# Nanobody mutations at the surface of a Paenibacillus carrier domain-containing protein

The target is a carrier domain-containing protein from Paenibacillus.

Target sequence: MNTSRRDMVWKSMKRILAGCGAEESVLTEESCIGDPELELSSVRFIHAMVELENAFDVELDVRNIWNGDRRPLSELLNYIEAALQEAGS

Starting nanobody, numbered sequentially along its chain: QVQLVESGGGLVQAGGSLRLSCAASGFTFPIDEMNWFRRAPGKEREFVAAINWSDGSTFYTDSVQGRFTISRDHAKNTVSLQMNSLRPEDTAVYYCAAFVIGDGRILKYWGQGTRVTVSA

Computed backbone of the complex, before any changes:
Amino acid sequence: MNTSRRDMVWKSMKRILAGCGAEESVLTEESCIGDPELELSSVRFIHAMVELENAFDVELDVRNIWNGDRRPLSELLNYIEAALQEAGS
Amino acid sequence: QVQLVESGGGLVQAGGSLRLSCAASGFTFPIDEMNWFRRAPGKEREFVAAINWSDGSTFYTDSVQGRFTISRDHAKNTVSLQMNSLRPEDTAVYYCAAFVIGDGRILKYWGQGTRVTVSA
Repeated sequence: MNTSRRDMVWKSMKRILAGCGAEESVLTEESCIGDPELELSSVRFIHAMVELENAFDVELDVRNIWNGDRRPLSELLNYIEAALQEAGS
Repeated sequence: QVQLVESGGGLVQAGGSLRLSCAASGFTFPIDEMNWFRRAPGKEREFVAAINWSDGSTFYTDSVQGRFTISRDHAKNTVSLQMNSLRPEDTAVYYCAAFVIGDGRILKYWGQGTRVTVSA
């Protein structure tokens, strides 16, 4: 069974978020950055986004997440996948 | 024009202490986060510590937790890193970084780096 690019990105995203203090066992694609169980303060959130940008060599648009809207991690995953497709050209 | 200038690097024996400083100038927009990163010889740059500029909350990588303290001075527009109980594996070039959220993106500004060598 081939591991999809989405699966590889998701595994890396979980590892990075866990390194920033999130509990990896509760992370799902439906989890939202602002959920209290994730315990991601603003400083940890910015750090996590920068780590993701470095890990995938992409630039993230964080305005929708940071404006207080609760967005699932699947949307961030979609952003990263899209950015990787553009950088791969 | 934006400038970050690190200082305070040097040679120190294991178990010793060192204080790094980074002065920020030329920012016409608010800084969201100040950071220290480091790059050991032959390794990728890694995160060390961060401080939220407005509320002062901090975050540290596990290997420095309890030994390093990041702090800010709003009046001087500086960030500092107090490094205690230094180990040879802390040897690296230390970079100050300012992160700014602008137009939905995280803009990153880097200093030139200051070298820290910890001898056994």

All structures and binding outcomes described here are computed predictions rather than measurements.

## CDR2 and CDR3 beside the target helix

What does T58A do in the binder's CDR2?

Prediction: Predicted binding is unchanged, and the starting design stays. Binder Thr58 only grazes target Val43, so little is given up when alanine makes no steady contact.

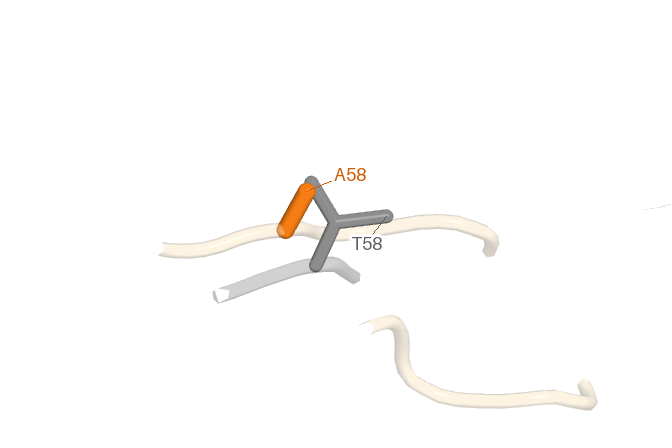
T58A, with the old side chain gray and the new one orange; target residues, blue in close-ups, are too distant to appear here. Throughout, dashed lines are the polar contacts of just the one model drawn; the text follows the consensus of the predictions, so the two can differ.

Does I51V, also in CDR2, make a difference?

Prediction: The mutation is predicted to be harmless, but is not kept. Either side chain merely brushes target Val43. Elsewhere, binder Ile106 loses its contact with target Met49 at no evident cost.

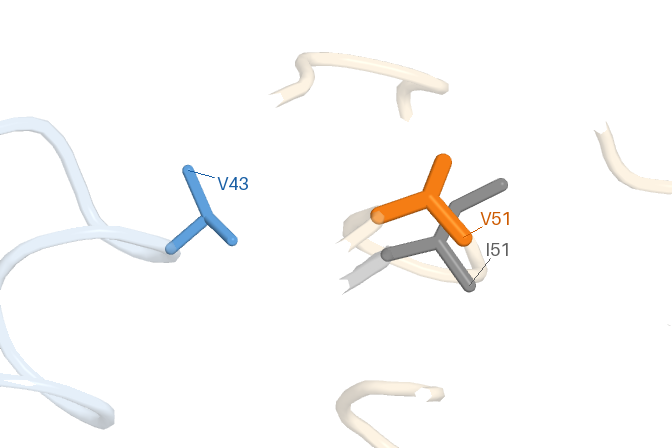
I51V beside target Val43.

What happens when T58W is paired with F99I in CDR3?

Prediction: The modelled interface holds level, so the start remains the best design so far. Binder Trp58 hardly reaches target Val43. Binder Phe99 rests against target Ile46 and Val50, whereas isoleucine only skims Ile46. Binder Arg105 stops packing against target Glu59, and binder Lys108 loses target Val50 and its salt bridge to Glu53. The contacts do not explain why these losses are tolerated.

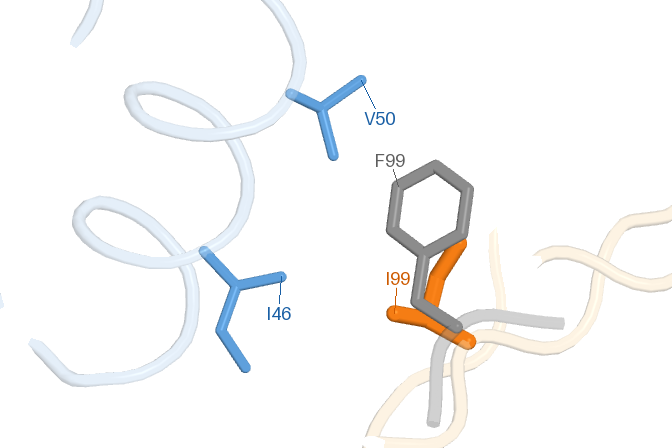
F99I with target Ile46 and Val50.

How does S57D in CDR2 fare?

Prediction: Predicted affinity rises, and S57D is carried forward. Binder Ser57 has only marginal contact with target Ser42 and Val43, while aspartate hydrogen-bonds to target Ser41 and packs against Val43. Its longer reach probably lets the carboxylate accept a hydrogen bond just where the target helix begins.

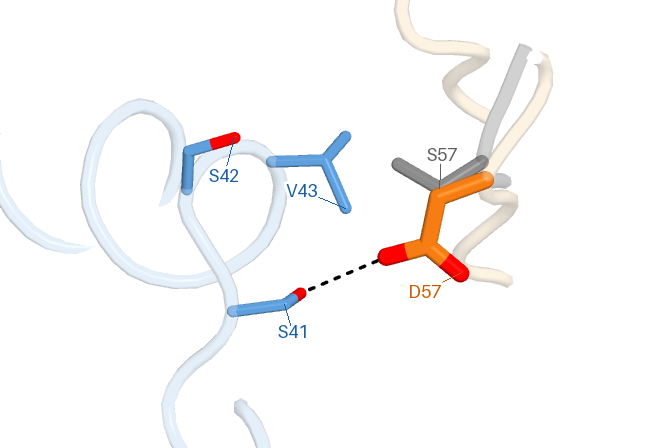
S57D with target Ser41, Ser42 and Val43.

## CDR3 at the target loop

What is the effect of R105H?

Prediction: There is no predicted gain or loss, and arginine stays. Binder Arg105 forms a salt bridge with target Glu59; histidine instead hydrogen-bonds to the backbone of target Leu60, while binder Ile101 gains contact with target Val62. The new interactions may offset the lost one.

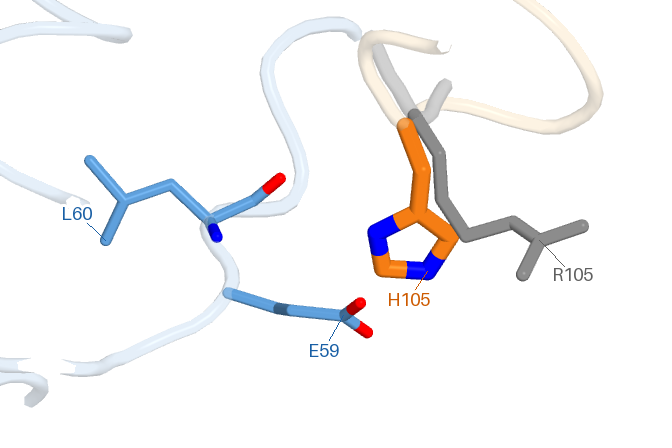
R105H with target Glu59 and Leu60.

## Around target Val43

What follows from combining E33W in CDR1 with T58V?

Prediction: The modelled interface deteriorates, and the pair is dropped. Beforehand, binder Glu33 lies against target Val43 and Ile46, and binder Thr58 grazes Val43. Afterwards, the nanobody cannot be placed with confidence. Crowding by tryptophan is plausible, though this design alone cannot separate the mutations.

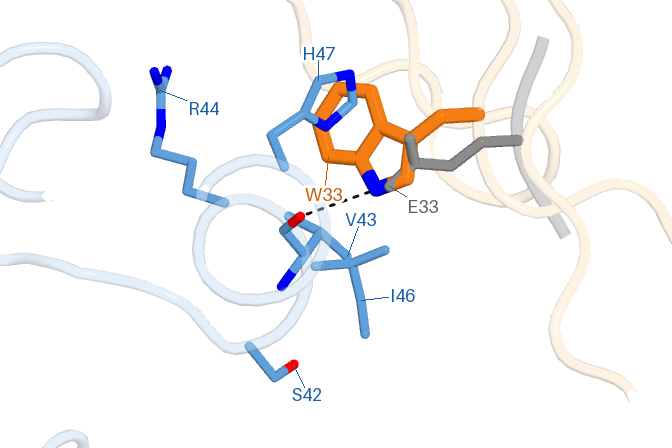
E33W with target Ser42, Val43, Arg44, Ile46 and His47.

How does the binder respond to A50K in CDR2?

Prediction: Predicted binding is reduced, so alanine stays. Binder Ala50 lightly touches target Val43, and the lysine design has no reliable bound arrangement to inspect. A long, charged side chain may fit poorly beside that hydrophobic residue.

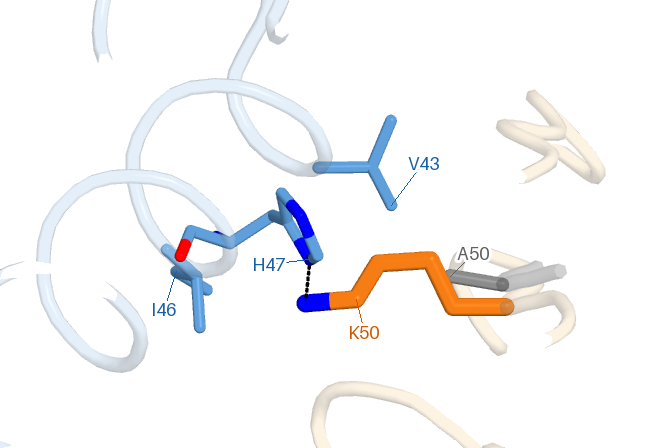
A50K with target Val43, Ile46 and His47.

What does T58V do on its own?

Prediction: Predicted affinity is steady, and the mutation is not kept. Valine resembles threonine in shape and has the same faint contact with target Val43. This points to E33W as the likely cause of the earlier pair's predicted loss.

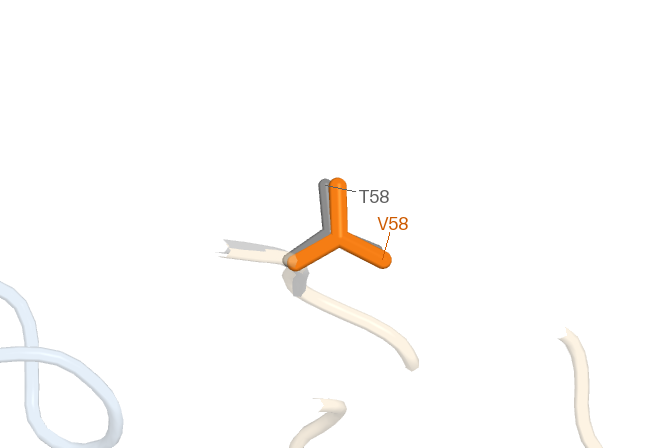
T58V, with no target residue near enough to draw.

## CDR3 over target Ile46 and Val50

How does F99I fare alone?

Prediction: It is predicted to be harmless, though phenylalanine stays. In the best design so far, binder Phe99 packs against target Val50; isoleucine just brushes target Ile46. Binder Lys108 also loses Val50, but binder Ile101 and Ile106 gain contact with target Val62 and Glu53, respectively, suggesting that the loop compensates.

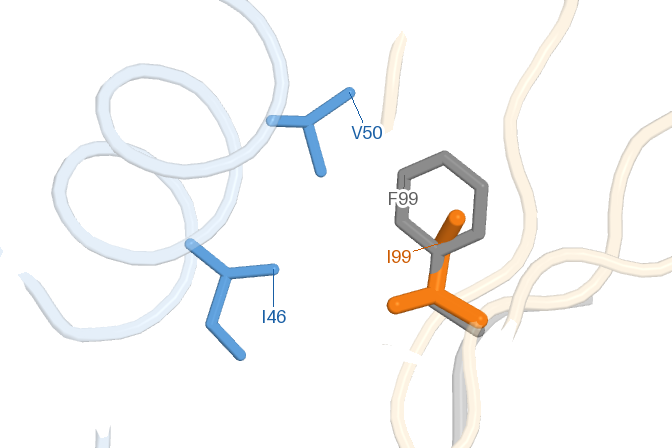
F99I beside target Ile46 and Val50.

What about F99V together with R105Y?

Prediction: This is a predicted loss, and neither mutation is kept. Binder Val99 meets target Ile46 instead of Val50. Binder Tyr105 gives up the salt bridge to target Glu59 and scarcely reaches Leu60. Binder Ile101 and Ile106 gain the same contacts as with F99I. Shrinking one side chain while removing the other's charge may be too much, but neither mutation is tested alone.

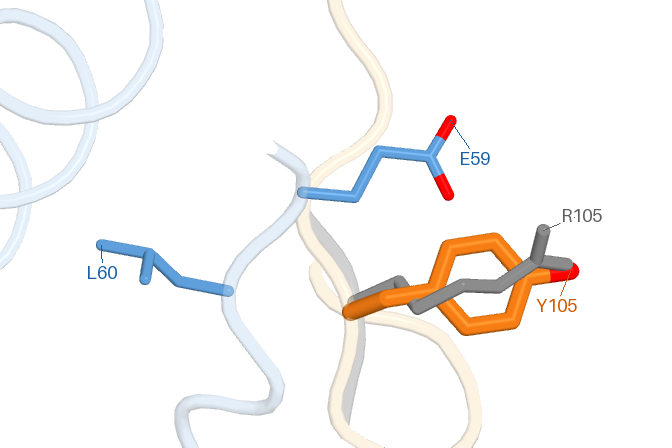
R105Y with target Glu59 and Leu60.

## The edges of CDR2 and CDR3

Does N52S in CDR2 change anything?

Prediction: Predicted binding is unchanged, and asparagine stays. Binder Asn52 hydrogen-bonds to target Ser42, whereas the shorter serine only skims target Val43. That hydrogen bond appears dispensable.

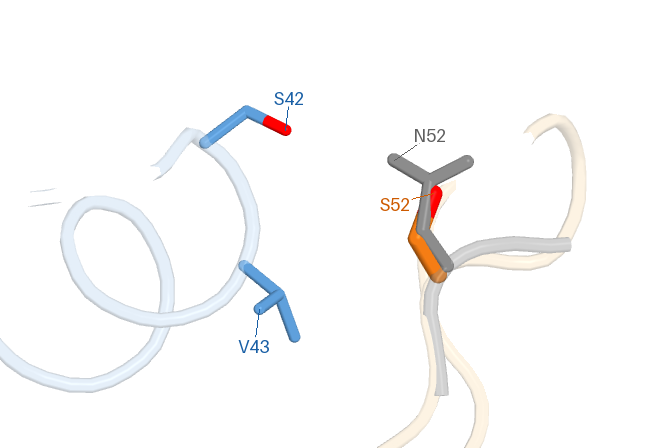
N52S with target Ser42 and Val43.

What results from T58Y in CDR2 plus G102R in CDR3?

Prediction: The modelled interface improves, and both mutations join S57D. Binder Tyr58 grazes target Val43 as threonine does, and binder position 102 has no steady target contact before or after. The contacts do not explain the gain, and neither mutation can be credited separately.

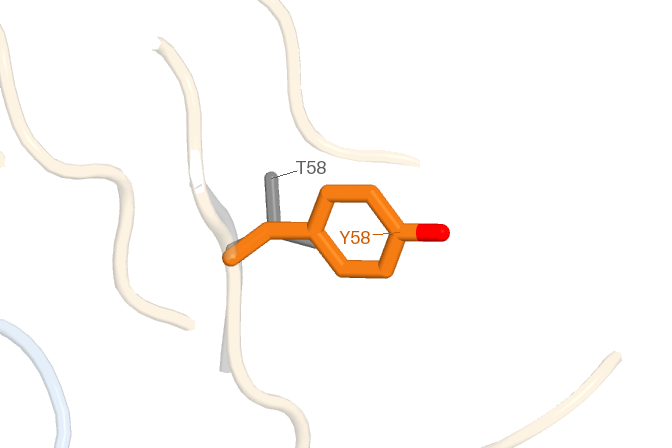
T58Y, with no target residue close enough to show.

## CDR3 along target Glu59 to Arg63

How does R105K compare with the best design so far?

Prediction: Predicted affinity holds level, so arginine remains. Lysine is also long and positively charged, and it preserves both the packing and the salt bridge with target Glu59.

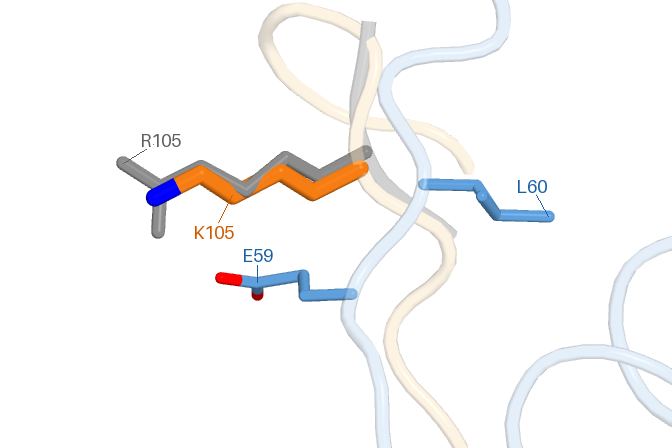
R105K with target Glu59 and Leu60.

What happens when G104I adds a side chain next door?

Prediction: The mutation is predicted to be harmless, and is not carried forward. Binder Ile104 keeps glycine's backbone-to-backbone hydrogen bond with target Val62 and adds packing against target Asp61 and Arg63. Binder Asn35 and Phe37 gain contacts with target His47, and binder Asn52 with target Val43, while binder Asp103 loses its backbone hydrogen bond to target Arg63. Added contacts need not mean a predicted gain.

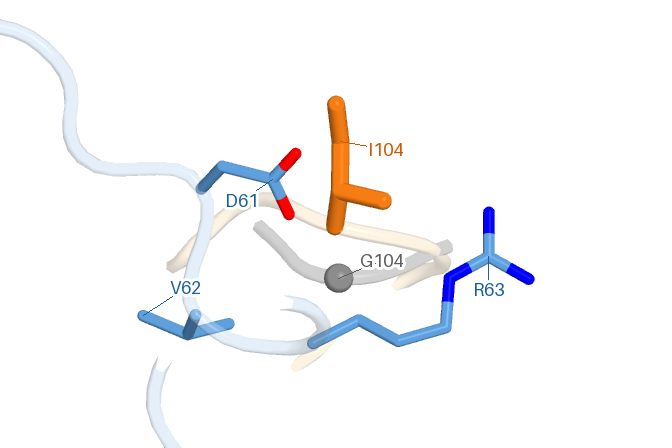
G104I with target Asp61, Val62 and Arg63.

## The CDRs across the target helix and loops

What does E33Q do in CDR1?

Prediction: Predicted binding is improved, and E33Q is kept. Binder Gln33 lies against target Val43 and Ile46 just as glutamate does. The two are similar in size, so the likely benefit is that a neutral amide costs less to bury against hydrophobic residues than a charged carboxylate.

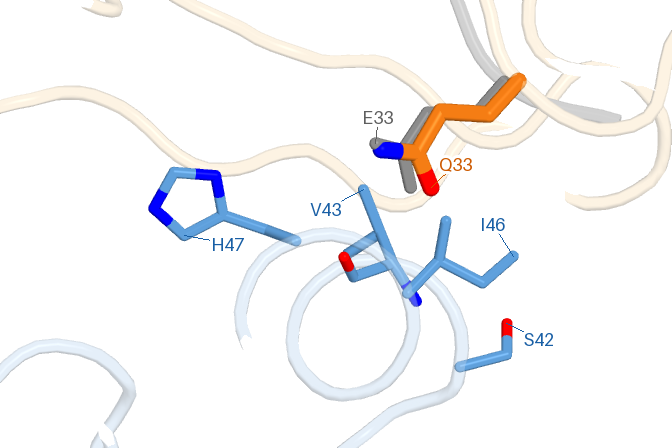
E33Q with target Ser42, Val43, Ile46 and His47.

How do G104N and R105N fare together?

Prediction: The modelled interface is about as good as before, and the pair is set aside. Binder Asn104 retains the backbone bond to target Val62 and adds contact with Asp61 and Arg63. Binder Asn105 loses the salt bridge, only brushing target Glu59, Leu60 and Val62. Binder Gln33 gains a hydrogen bond to the backbone of target Val43, and binder Asn35 and Phe37 engage target His47. Gains and losses may cancel.

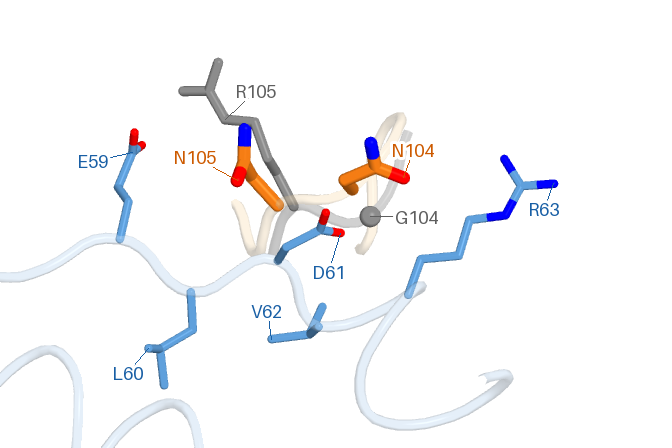
G104N and R105N with target Glu59 through Arg63.

What is the effect of two leucines, Q33L and F99L?

Prediction: Predicted affinity falls sharply, and both are discarded. Binder Leu33 still packs against target Val43 and Ile46, while binder Leu99 trades phenylalanine's packing with target Val50 for faint contact with Ile46 and Val50. Leucine's branched shape may fit poorly at either site, but the contacts do not explain so large a loss, and neither mutation is isolated.

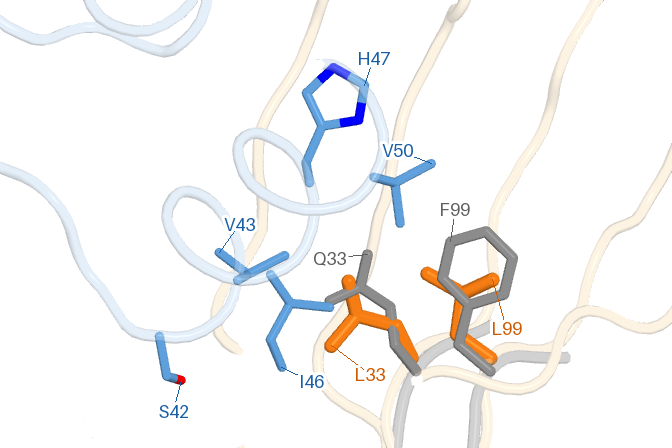
Q33L and F99L with target Ser42, Val43, Ile46, His47 and Val50.

What does the hydroxyl added by F59Y do in CDR2?

Prediction: It is predicted to be harmful, so phenylalanine stays. Binder Phe59 nestles against target Cys20, Val43, Arg44 and His47. Tyrosine hydrogen-bonds to the backbone of target Gly19 and loses Cys20, keeping the rest. The new bond may not repay the cost of burying a hydroxyl and disturbing the packing.

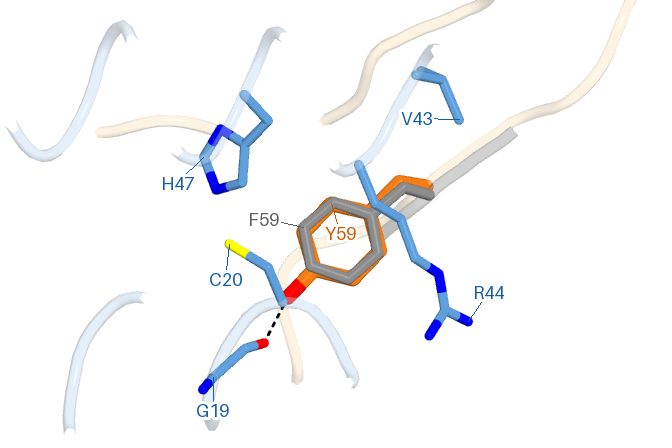
F59Y with target Gly19, Cys20, Val43, Arg44 and His47.

## The whole interface

The best design overall carries E33Q, S57D, T58Y and G102R. It shows a large predicted gain over the start, with moderate confidence in its modelled interface.

Final sequence: QVQLVESGGGLVQAGGSLRLSCAASGFTFPIDQMNWFRRAPGKEREFVAAINWSDGDYFYTDSVQGRFTISRDHAKNTVSLQMNSLRPEDTAVYYCAAFVIRDGRILKYWGQGTRVTVSA

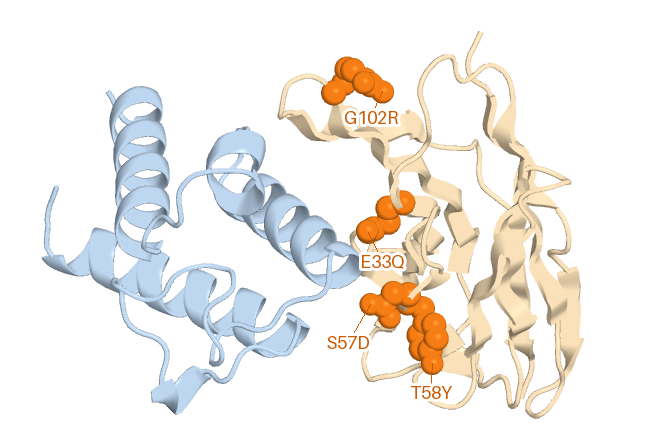
The final complex, with the target pale blue, the binder pale orange and side chains that differ from the start as orange spheres.

The predictions favor a binder that covers target Val43, Ile46 and Val50 and makes polar contacts around them. On the binder, that means neutral glutamine at 33, aspartate at 57 to reach target Ser41, and phenylalanine at 59. Binder Phe47, Phe99, Ile101 and Ile106 supply further packing, with isoleucine tolerated at 99.

Binder position 104 bonds to target Val62 through its backbone with every residue tried, and the salt bridge from binder Arg105 is replaceable. Binder Tyr58 and Arg102 are favored as a pair, for unclear reasons. The predictions argue against giving the binder lysine at 50, tyrosine at 59 or, probably, tryptophan at 33, and against pairing F99V with R105Y or, above all, Q33L with F99L.